A tyrosine on one strand of the target, a DUF3617 family protein from Legionella, lies amid a site that mixes hydrophobic and charged side chains. Against it sits an 85-residue minibinder.

Target sequence: MLLNKSKLSVLSLACAISMFTVFPSSAAPELDPCDNITGKWVGVTNSYKCTWDATAEFQKYKSTIRMDYHLKPRSKCGDEMDIIYSGTCKRAYLKIETNVLGTIFGDSIFLRDADGTEVNLQKR

Starting binder: NENEPSMDFSGDNPRATFPIYAEDDSEAQEVIEDILNDVIPILQSLGIKRARVRVNIKFEGEPEPVSRVYEIIITDDEAVWYRIQ

Predicted complex (target, then binder):
Amino acid sequence: MLLNKSKLSVLSLACAISMFTVFPSSAAPELDPCDNITGKWVGVTNSYKCTWDATAEFQKYKSTIRMDYHLKPRSKCGDEMDIIYSGTCKRAYLKIETNVLGTIFGDSIFLRDADGTEVNLQKR
Amino acid sequence: NENEPSMDFSGDNPRATFPIYAEDDSEAQEVIEDILNDVIPILQSLGIKRARVRVNIKFEGEPEPVSRVYEIIITDDEAVWYRIQ
């Protein structure tokens, strides 16, 4: 019963917990950083005398990813854009299309294209 | 710091750093080779003949990441790499 587990967890399981107290989180298997990629990510990027608010929505199927990328200029320097990219994520390593490389580390993504445009994304 | 990813191919010392995760050496080497093979065409498009790639590997179960550094050399006929650290 769920209530029994809750009561056992609340009551004197502190005494039984001294037998189970060491569930070291550092001993648990680490998750593949790519498993955290799904969802919404935001950042800022600069190109062509423009500062852009960037939003990336990722979906992942095994190692394959889809990136729905939205760029909104902060001034009258360009037009708002939506672009759909595909790529891969393997063991923190990201490749988007043919020439965008990056990495995912925790709630941060770094991407750079061949032209030197960079974006740092944070998960929301 | 050296754990942060970077790609700086604009100066006199072209270099990049990739943090990765791996369960064992075989998996780490597979991802490293993917990285190196993907960096080469970028270097070629930029006209860069030599660059260094640092890979910081967090091995599962190990407290500290380890670094491996590779040098990529590009000639007219081929691109090669070798580990220097």
């Amino acid at each position: 019963m769920l209530l029994n587990k809750s009561k056992l967890s609340v009551l004197s399981l502190a005494c039984a917990i001294s037998m189970f107290t060491v569930f070291p989180s550092s001993a648990a298997p680490e998750l593949d950083p790519c498993d955290n990629i799904t969802g919404k990510w935001v950042g800022v990027t600069n190109s062509y005398k423009c500062t852009w608010d960037a939003t990336a929505e990722f979906q992942k199927y095994k190692s394959t990813i889809r990136m729905d990328y939205h760029l909104k200029p902060r001034s009258k320097c360009g037009d708002e854009m939506d672009i759909i990219y595909s790529g891969t994520c393997k063991r923190a390593y990201l490749k988007i299309e043919t020439n965008v490389l990056g990495t995912i580390f925790g709630d941060s993504i770094f991407l750079r294209d061949a032209d030197g445009t960079e974006v740092n994304l944070q998960k929301r | 710091n050296e754990n942060e990813p970077s790609m700086d191919f604009s100066g006199d010392n072209p270099r990049a750093t990739f943090p990765i995760y791996a369960e064992d050496d075989s998996e780490a080497q597979e991802v490293i080779e993917d990285i190196l093979n993907d960096v080469i065409p970028i270097l070629q498009s930029l006209g860069i003949k030599r660059a260094r790639v640092r890979v910081n590997i967090k091995f599962e179960g190990e407290p500290e990441p380890v670094s491996r550094v590779y040098e990529i050399i590009i000639t007219d006929d081929e691109a090669v790499w070798y580990r220097i650290q």

That tyrosine is Tyr93. The binder surrounds it with Phe18 from its second strand and Val31, Ile35 and Asp38 from its helix, while acidic binder residues pair with the target's Lys90, Arg91 and Lys95. All structures and binding outcomes here come from computation, not measurement.

We begin in the binder's helix, with proline in place of Asp34 and valine in place of Ile35. Asp34 forms a salt bridge with target Lys90, and Ile35 rests against target Tyr93. Predicted binding after these substitutions is weaker, so the starting design stays. The binder shifts and the salt bridge disappears, with Pro34 only grazing Tyr93 and Val35 still against it. Proline may also distort the helix, since it lacks a backbone hydrogen-bond donor.

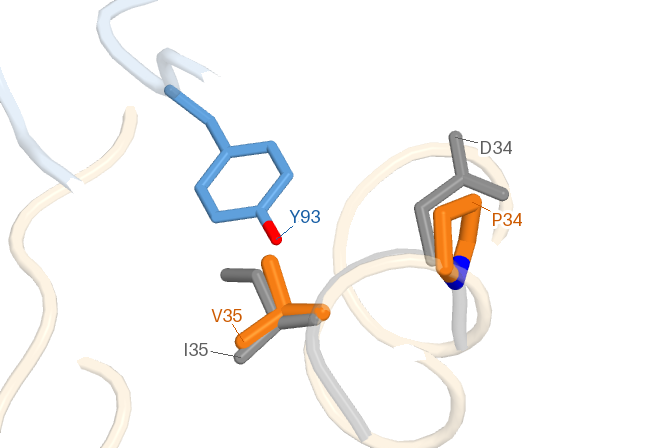
Proline in place of Asp34 and valine in place of Ile35 near target Tyr93, with old side chains gray, new ones orange and target residues blue. Each close-up shows one of several predicted models, with close polar atoms joined by dashes; a bond that most other predictions lack is treated as absent in the text.

The next variant has tyrosine in place of Met7, which lies against target Leu101 and Arg112, and leucine in place of Lys58, which pairs with target Glu30. It would seem that this leaves predicted affinity lower. In a shifted pose, Tyr7 keeps the backbone hydrogen bond to Arg112 but trades Leu101 for target Asp113 and Ala114, while Leu58 meets target Phe23. The new contacts probably do not repay a lost hydrophobic contact and salt bridge.

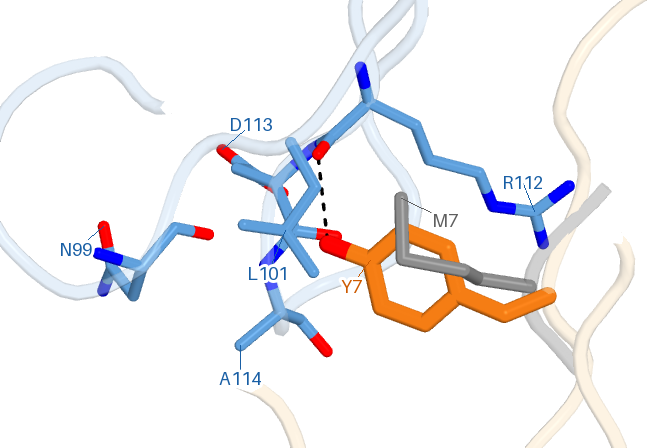
Tyrosine in place of Met7, near target Leu101, Arg112, Asp113 and Ala114.

Now consider arginine in place of Glu60, a binder loop residue that just brushes target Pro29 and Glu30. When you put it in, predicted affinity rises, making this the best design so far. Arg60 lies along Glu30 and hydrogen-bonds to its backbone. A long, positive hydrogen-bond donor plausibly suits this acidic neighbor better than another acid does.

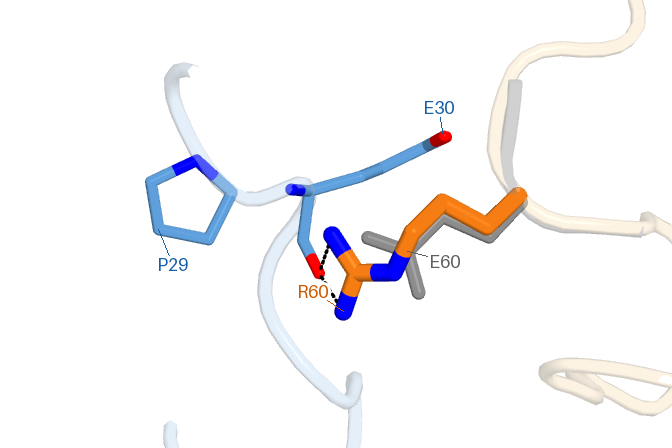
Arginine in place of Glu60, beside target Pro29 and Glu30.

With Arg60 carried forward, try isoleucine in place of Phe18 and lysine in place of Ile20. Phe18 covers target Tyr93 and Leu101, while Ile20 skims target Arg91 and Ala92. This variant brings a large predicted loss of affinity. The binder cannot be placed reliably, so there are no new contacts to read. Removing a ring and adding a charge may disturb both the interface and the binder's own packing.

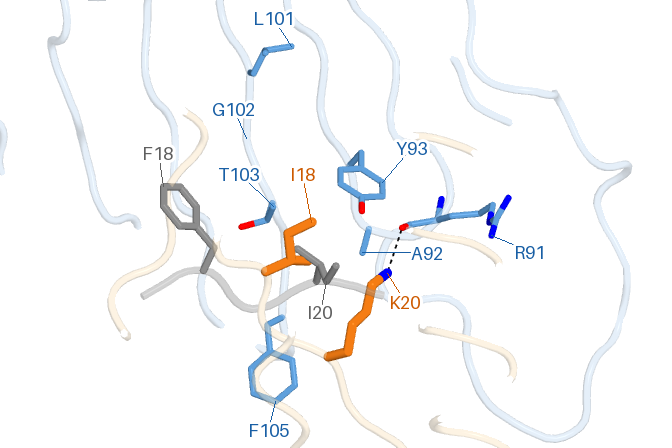
Isoleucine in place of Phe18 and lysine in place of Ile20, with target Arg91, Ala92, Tyr93 and Leu101.

Another variant puts phenylalanine in place of Pro5 and methionine in place of Phe18. Pro5, in a loop, touches target Thr103 and Phe110, and Phe18 spans target Tyr93 and Leu101. The computed call is better, and both substitutions are kept. The pose adjusts, and Phe5 reaches target Gly102, Leu111 and Arg112 as well as proline's partners. Met18 keeps Tyr93 but loses Leu101. The broad reach of Phe5 is a plausible benefit, though the two effects cannot be separated here.

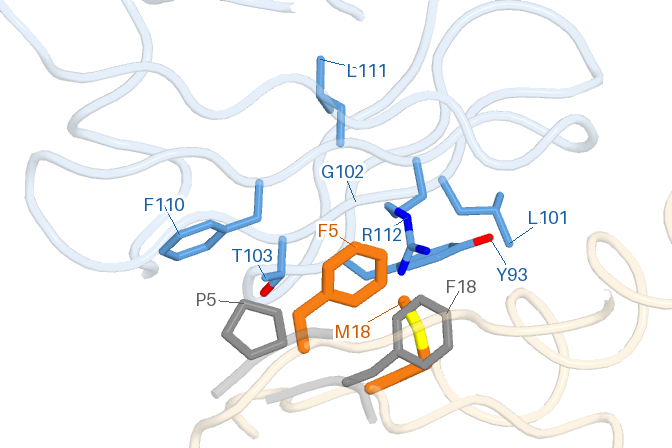
Phenylalanine in place of Pro5 and methionine in place of Phe18, with target Tyr93, Leu101, Thr103, Phe110 and Arg112.

Next come serine in place of Phe5, which covers the target patch around Phe110, and tryptophan in place of Asp38, which hydrogen-bonds to target Tyr93 and pairs with target Lys95. The bottom line is much poorer predicted binding. No dependable pose emerges. Serine is probably too small to cover the patch, and tryptophan brings bulk without the charge that complements Lys95.

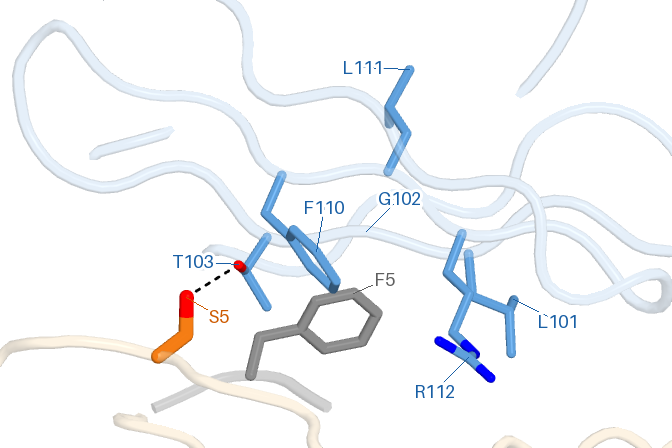
Serine in place of Phe5, with target Leu101, Thr103, Phe110 and Arg112.

Take phenylalanine in place of both Tyr21 and Leu46. On the binder's second strand, Tyr21 touches target Pro33 and shares a backbone hydrogen bond with target Arg91; on the helix, Leu46 scarcely reaches target Ala114. Modelled binding after this pair is far weaker. Phe21 touches Pro33 and target Phe105 but lacks the backbone bond, and Phe46 meets Ala114 as binder Ile42 loses it. Phenylalanine has the same backbone as tyrosine, so the missing bond suggests a local rearrangement.

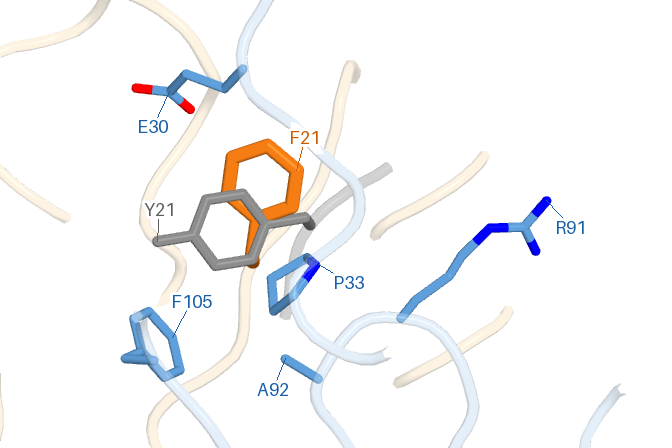
Phenylalanine in place of Tyr21, near target Pro33, Arg91 and Phe105.

Suppose instead we have asparagine in place of Ile20 and serine in place of Asp38. Ile20 lightly touches target Arg91 through Tyr93, and Asp38 holds target Tyr93 and Lys95. This would seem to leave predicted affinity much lower. The binder's position becomes uncertain. Serine cannot form the salt bridge, and a polar residue at position 20 may unsettle the binder's fold.

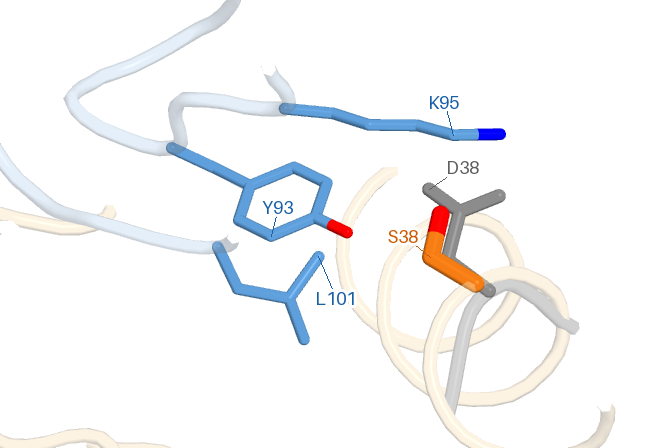
Serine in place of Asp38, overlaid on the earlier pose with target Tyr93, Lys95 and Leu101.

A related variant combines phenylalanine in place of Tyr21, the partner of target Pro33 and Arg91, with leucine in place of Asp38, the partner of target Tyr93 and Lys95. When you put these in, expected affinity falls sharply. Again the model offers no trustworthy arrangement. Leucine resembles aspartate in shape but can make neither of its polar bonds, a likely cost, although Phe21 may share the blame.

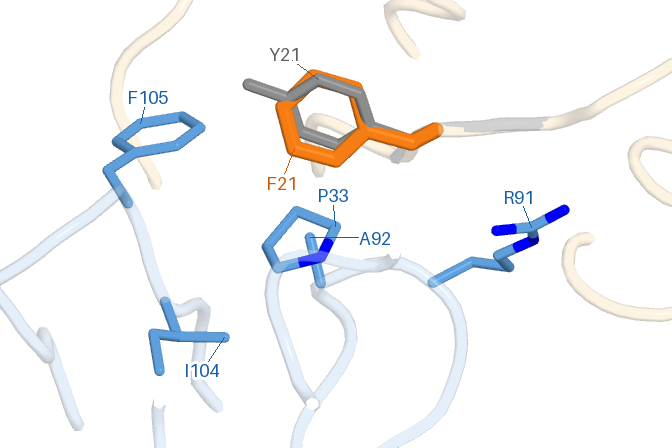
Phenylalanine in place of Tyr21, overlaid on the earlier pose with target Pro33, Arg91 and Ala92.

Now put phenylalanine in place of Met18, which touches target Tyr93, and glutamate in place of Val80, which sits on the binder's fifth strand without lasting target contact. The variant yields a predicted gain in affinity and becomes the best design so far, carrying Phe5, Phe18, Arg60 and Glu80. The restored ring spans Tyr93 and target Leu101 again, which could explain the gain. Glu80 makes no stable contact, but an indirect contribution remains possible.

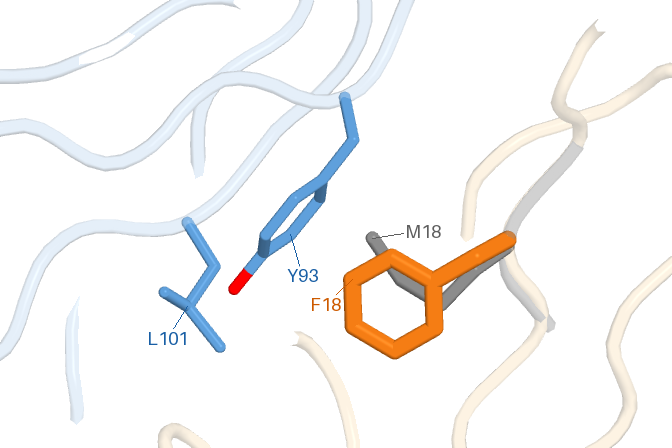
Phenylalanine in place of Met18, beside target Tyr93 and Leu101.

Near the binder's amino terminus, try arginine in place of Glu4, a loop residue with no regular partner on the target. The predicted call is no real difference, and Glu4 stays. Arg4 finds no partner either, which is presumably why reversing the charge matters so little.

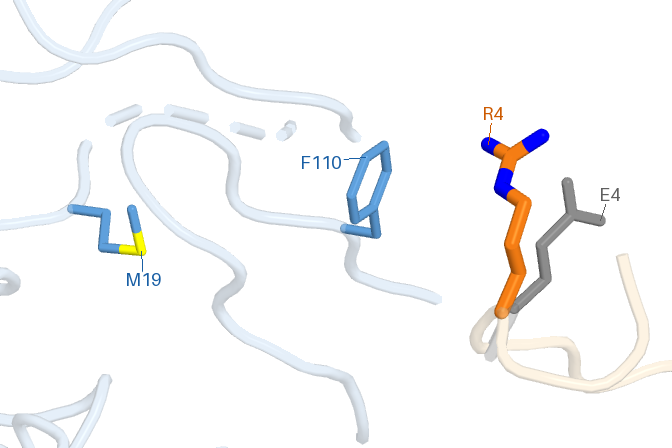
Arginine in place of Glu4, with target Met19 and Phe110.

The following variant has glutamine in place of Phe5 and phenylalanine in place of Leu46. Phe5 now covers target Leu101 through Thr103 and Phe110 through Arg112, while Leu46 brushes target Ala114 and Asp115. In sum, computed binding is far poorer. The binder shifts, and Gln5 hydrogen-bonds to Thr103 but gives up Leu101, Leu111 and Arg112. Phe46 settles against Ala114. Hydrogen bonds may be a poor exchange for the ring's coverage, though Phe46 could also be costly.

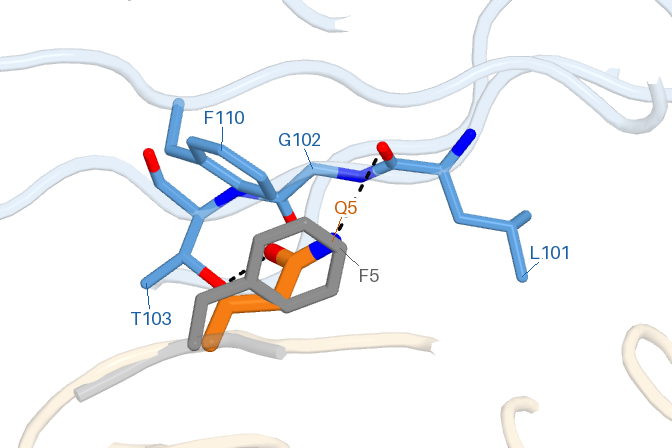
Glutamine in place of Phe5, near target Leu101, Gly102, Thr103 and Phe110.

Consider glutamine in place of Asp38 and lysine in place of Arg60. The aspartate bonds to target Tyr93 and Lys95, and the arginine to the backbone of target Glu30. Predicted binding after these substitutions is much weaker. Without a reliable pose, only chemistry suggests why: glutamine drops the negative charge, and lysine stays positive but lacks arginine's broad hydrogen-bonding group.

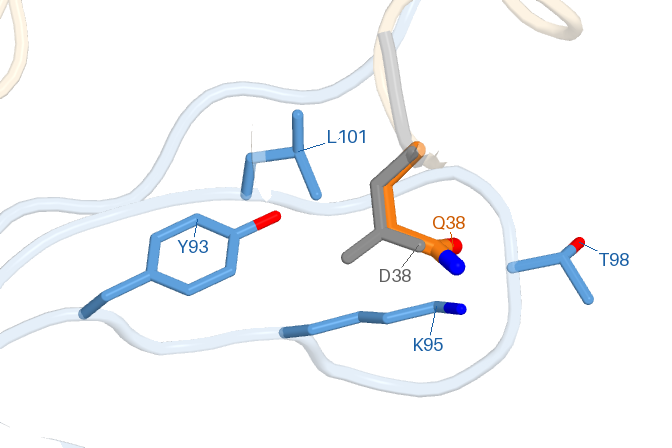
Glutamine in place of Asp38, overlaid on the earlier pose with target Tyr93, Lys95 and Leu101.

Next is glutamate in place of Asn3, a binder loop residue with no sustained hold on the target. It appears to leave modelled affinity about where it was, and is not kept. Glu3 only grazes target Phe105, probably too lightly to matter.

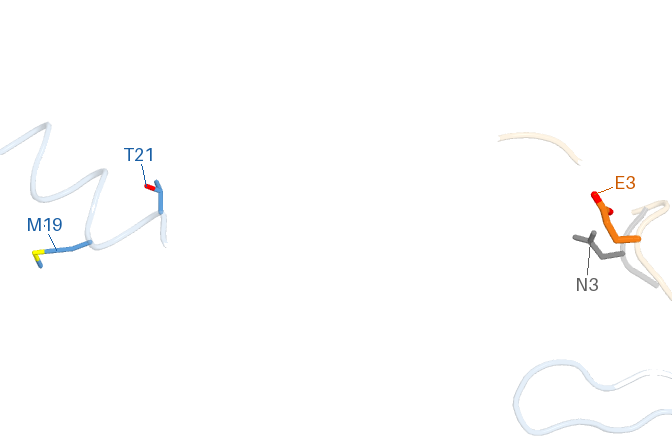
Glutamate in place of Asn3, with target Met19 and Thr21.

Now pair arginine in place of Glu4, which has no fixed target partner, with lysine in place of Leu46, which skims target Ala114 and Asp115. When you make both substitutions, predicted affinity roughly holds, and neither is carried forward. Arg4 remains unengaged, while Lys46 hydrogen-bonds to the Ala114 backbone and forms a salt bridge with Asp115. The cost of shedding water and immobilizing a flexible lysine may cancel what those bonds offer.

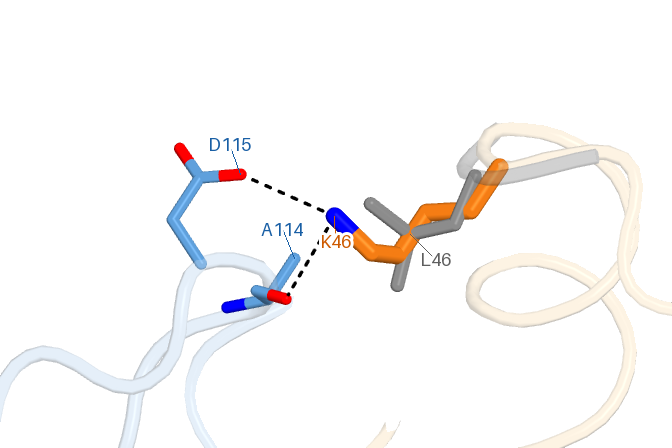
Lysine in place of Leu46, beside target Ala114 and Asp115.

Tyrosine in place of Phe18 adds a hydroxyl to the binder ring that lies against target Tyr93 and Leu101. This variant gives a large drop in predicted affinity. Tyr18 keeps both partners, but the pose shifts and binder Val31 comes away from Tyr93. The hydroxyl probably fits badly in this close, mostly nonpolar space.

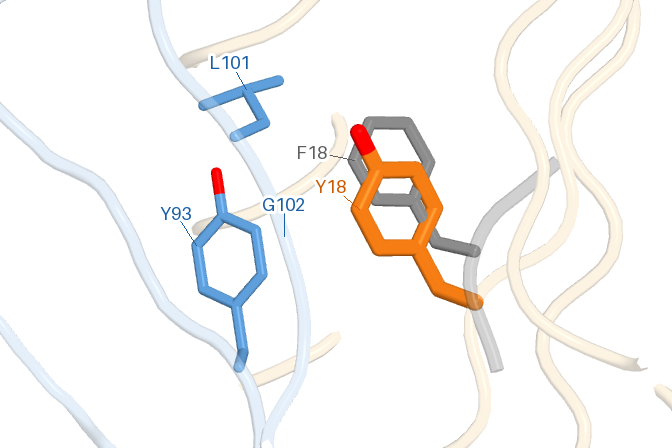
Tyrosine in place of Phe18, with target Tyr93, Leu101 and Gly102.

Valine in place of Phe18 sets a smaller, branched side chain where the ring meets target Tyr93 and Leu101. The computed call is far worse. Val18 reaches only Tyr93, and binder Tyr21 loses target Ala92. New backbone hydrogen bonds, from binder Phe5 to target Arg112 and from binder Pro19 to target Thr103, apparently cannot make up for the missing ring.

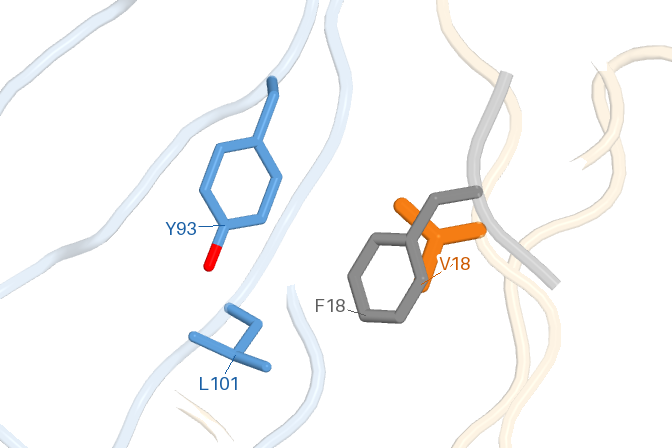
Valine in place of Phe18, with target Tyr93 and Leu101.

Along the same binder strand, try histidine in place of Pro19, which rests on target Thr103, and tryptophan in place of Ile20, which grazes target Arg91 through Tyr93. The upshot is much poorer predicted binding. The binder takes a different pose, with His19 making no lasting contact and Trp20 against target Tyr61 and Thr64, outside the original site. The larger side chains may not fit the earlier arrangement.

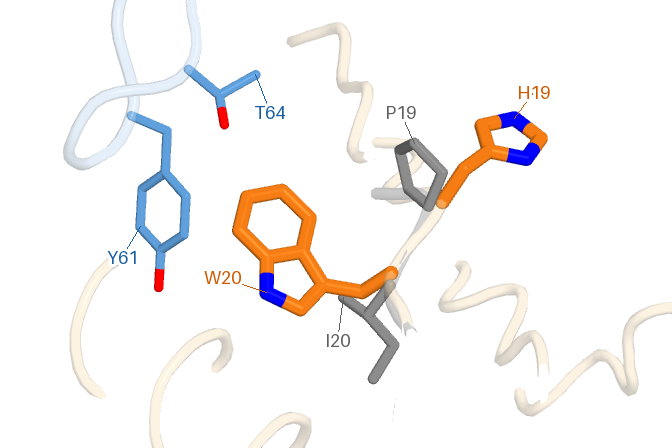
Histidine in place of Pro19 and tryptophan in place of Ile20, with target Tyr61 and Thr64.

The best design overall has phenylalanine in place of Pro5, arginine in place of Glu60 and glutamate in place of Val80. It is predicted to bind far better than the starting design, and its interface is modelled with confidence.

Final binder: NENEFSMDFSGDNPRATFPIYAEDDSEAQEVIEDILNDVIPILQSLGIKRARVRVNIKFRGEPEPVSRVYEIIITDDEAEWYRIQ

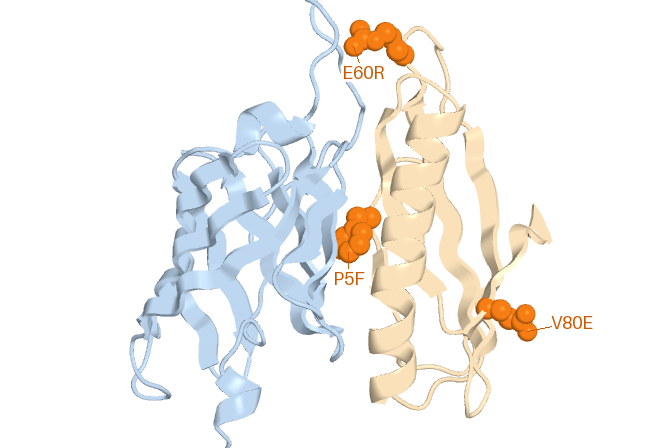
The whole final complex, with the target pale blue, the binder pale orange and side chains that differ from the start as orange spheres.

For this target, the predictions favor phenylalanine at binder positions 18 and 5. The case is clearest at 18, where the ring spans target Tyr93 and Leu101 and either tyrosine or valine alone is very costly. At 5, the ring covers the target surface from Leu101 to Thr103 and Phe110 to Arg112, though that evidence comes from paired substitutions. Binder Met7, Pro19, Val31, Ile35 and Ile42 supply the surrounding nonpolar contact.

Among polar residues, the predictions favor arginine at 60 beside target Glu30, and retain binder Glu23, Glu27 and Asp34 opposite target Arg91 and Lys90. They also favor keeping Asp38 for target Tyr93 and Lys95, Tyr21 for target Pro33 and the Arg91 backbone, and Ile20 despite its light contact. Every variant altering one of those three fares far worse, although always with a second substitution.

Changing the charge at binder positions 3 and 4, or adding a salt bridge from 46, offers little predicted benefit. The predictions argue against shrinking the two phenylalanines or making them polar, and, less certainly, against removing the charge at 38, putting proline in the helix, or adding bulk at 19, 20 and 46.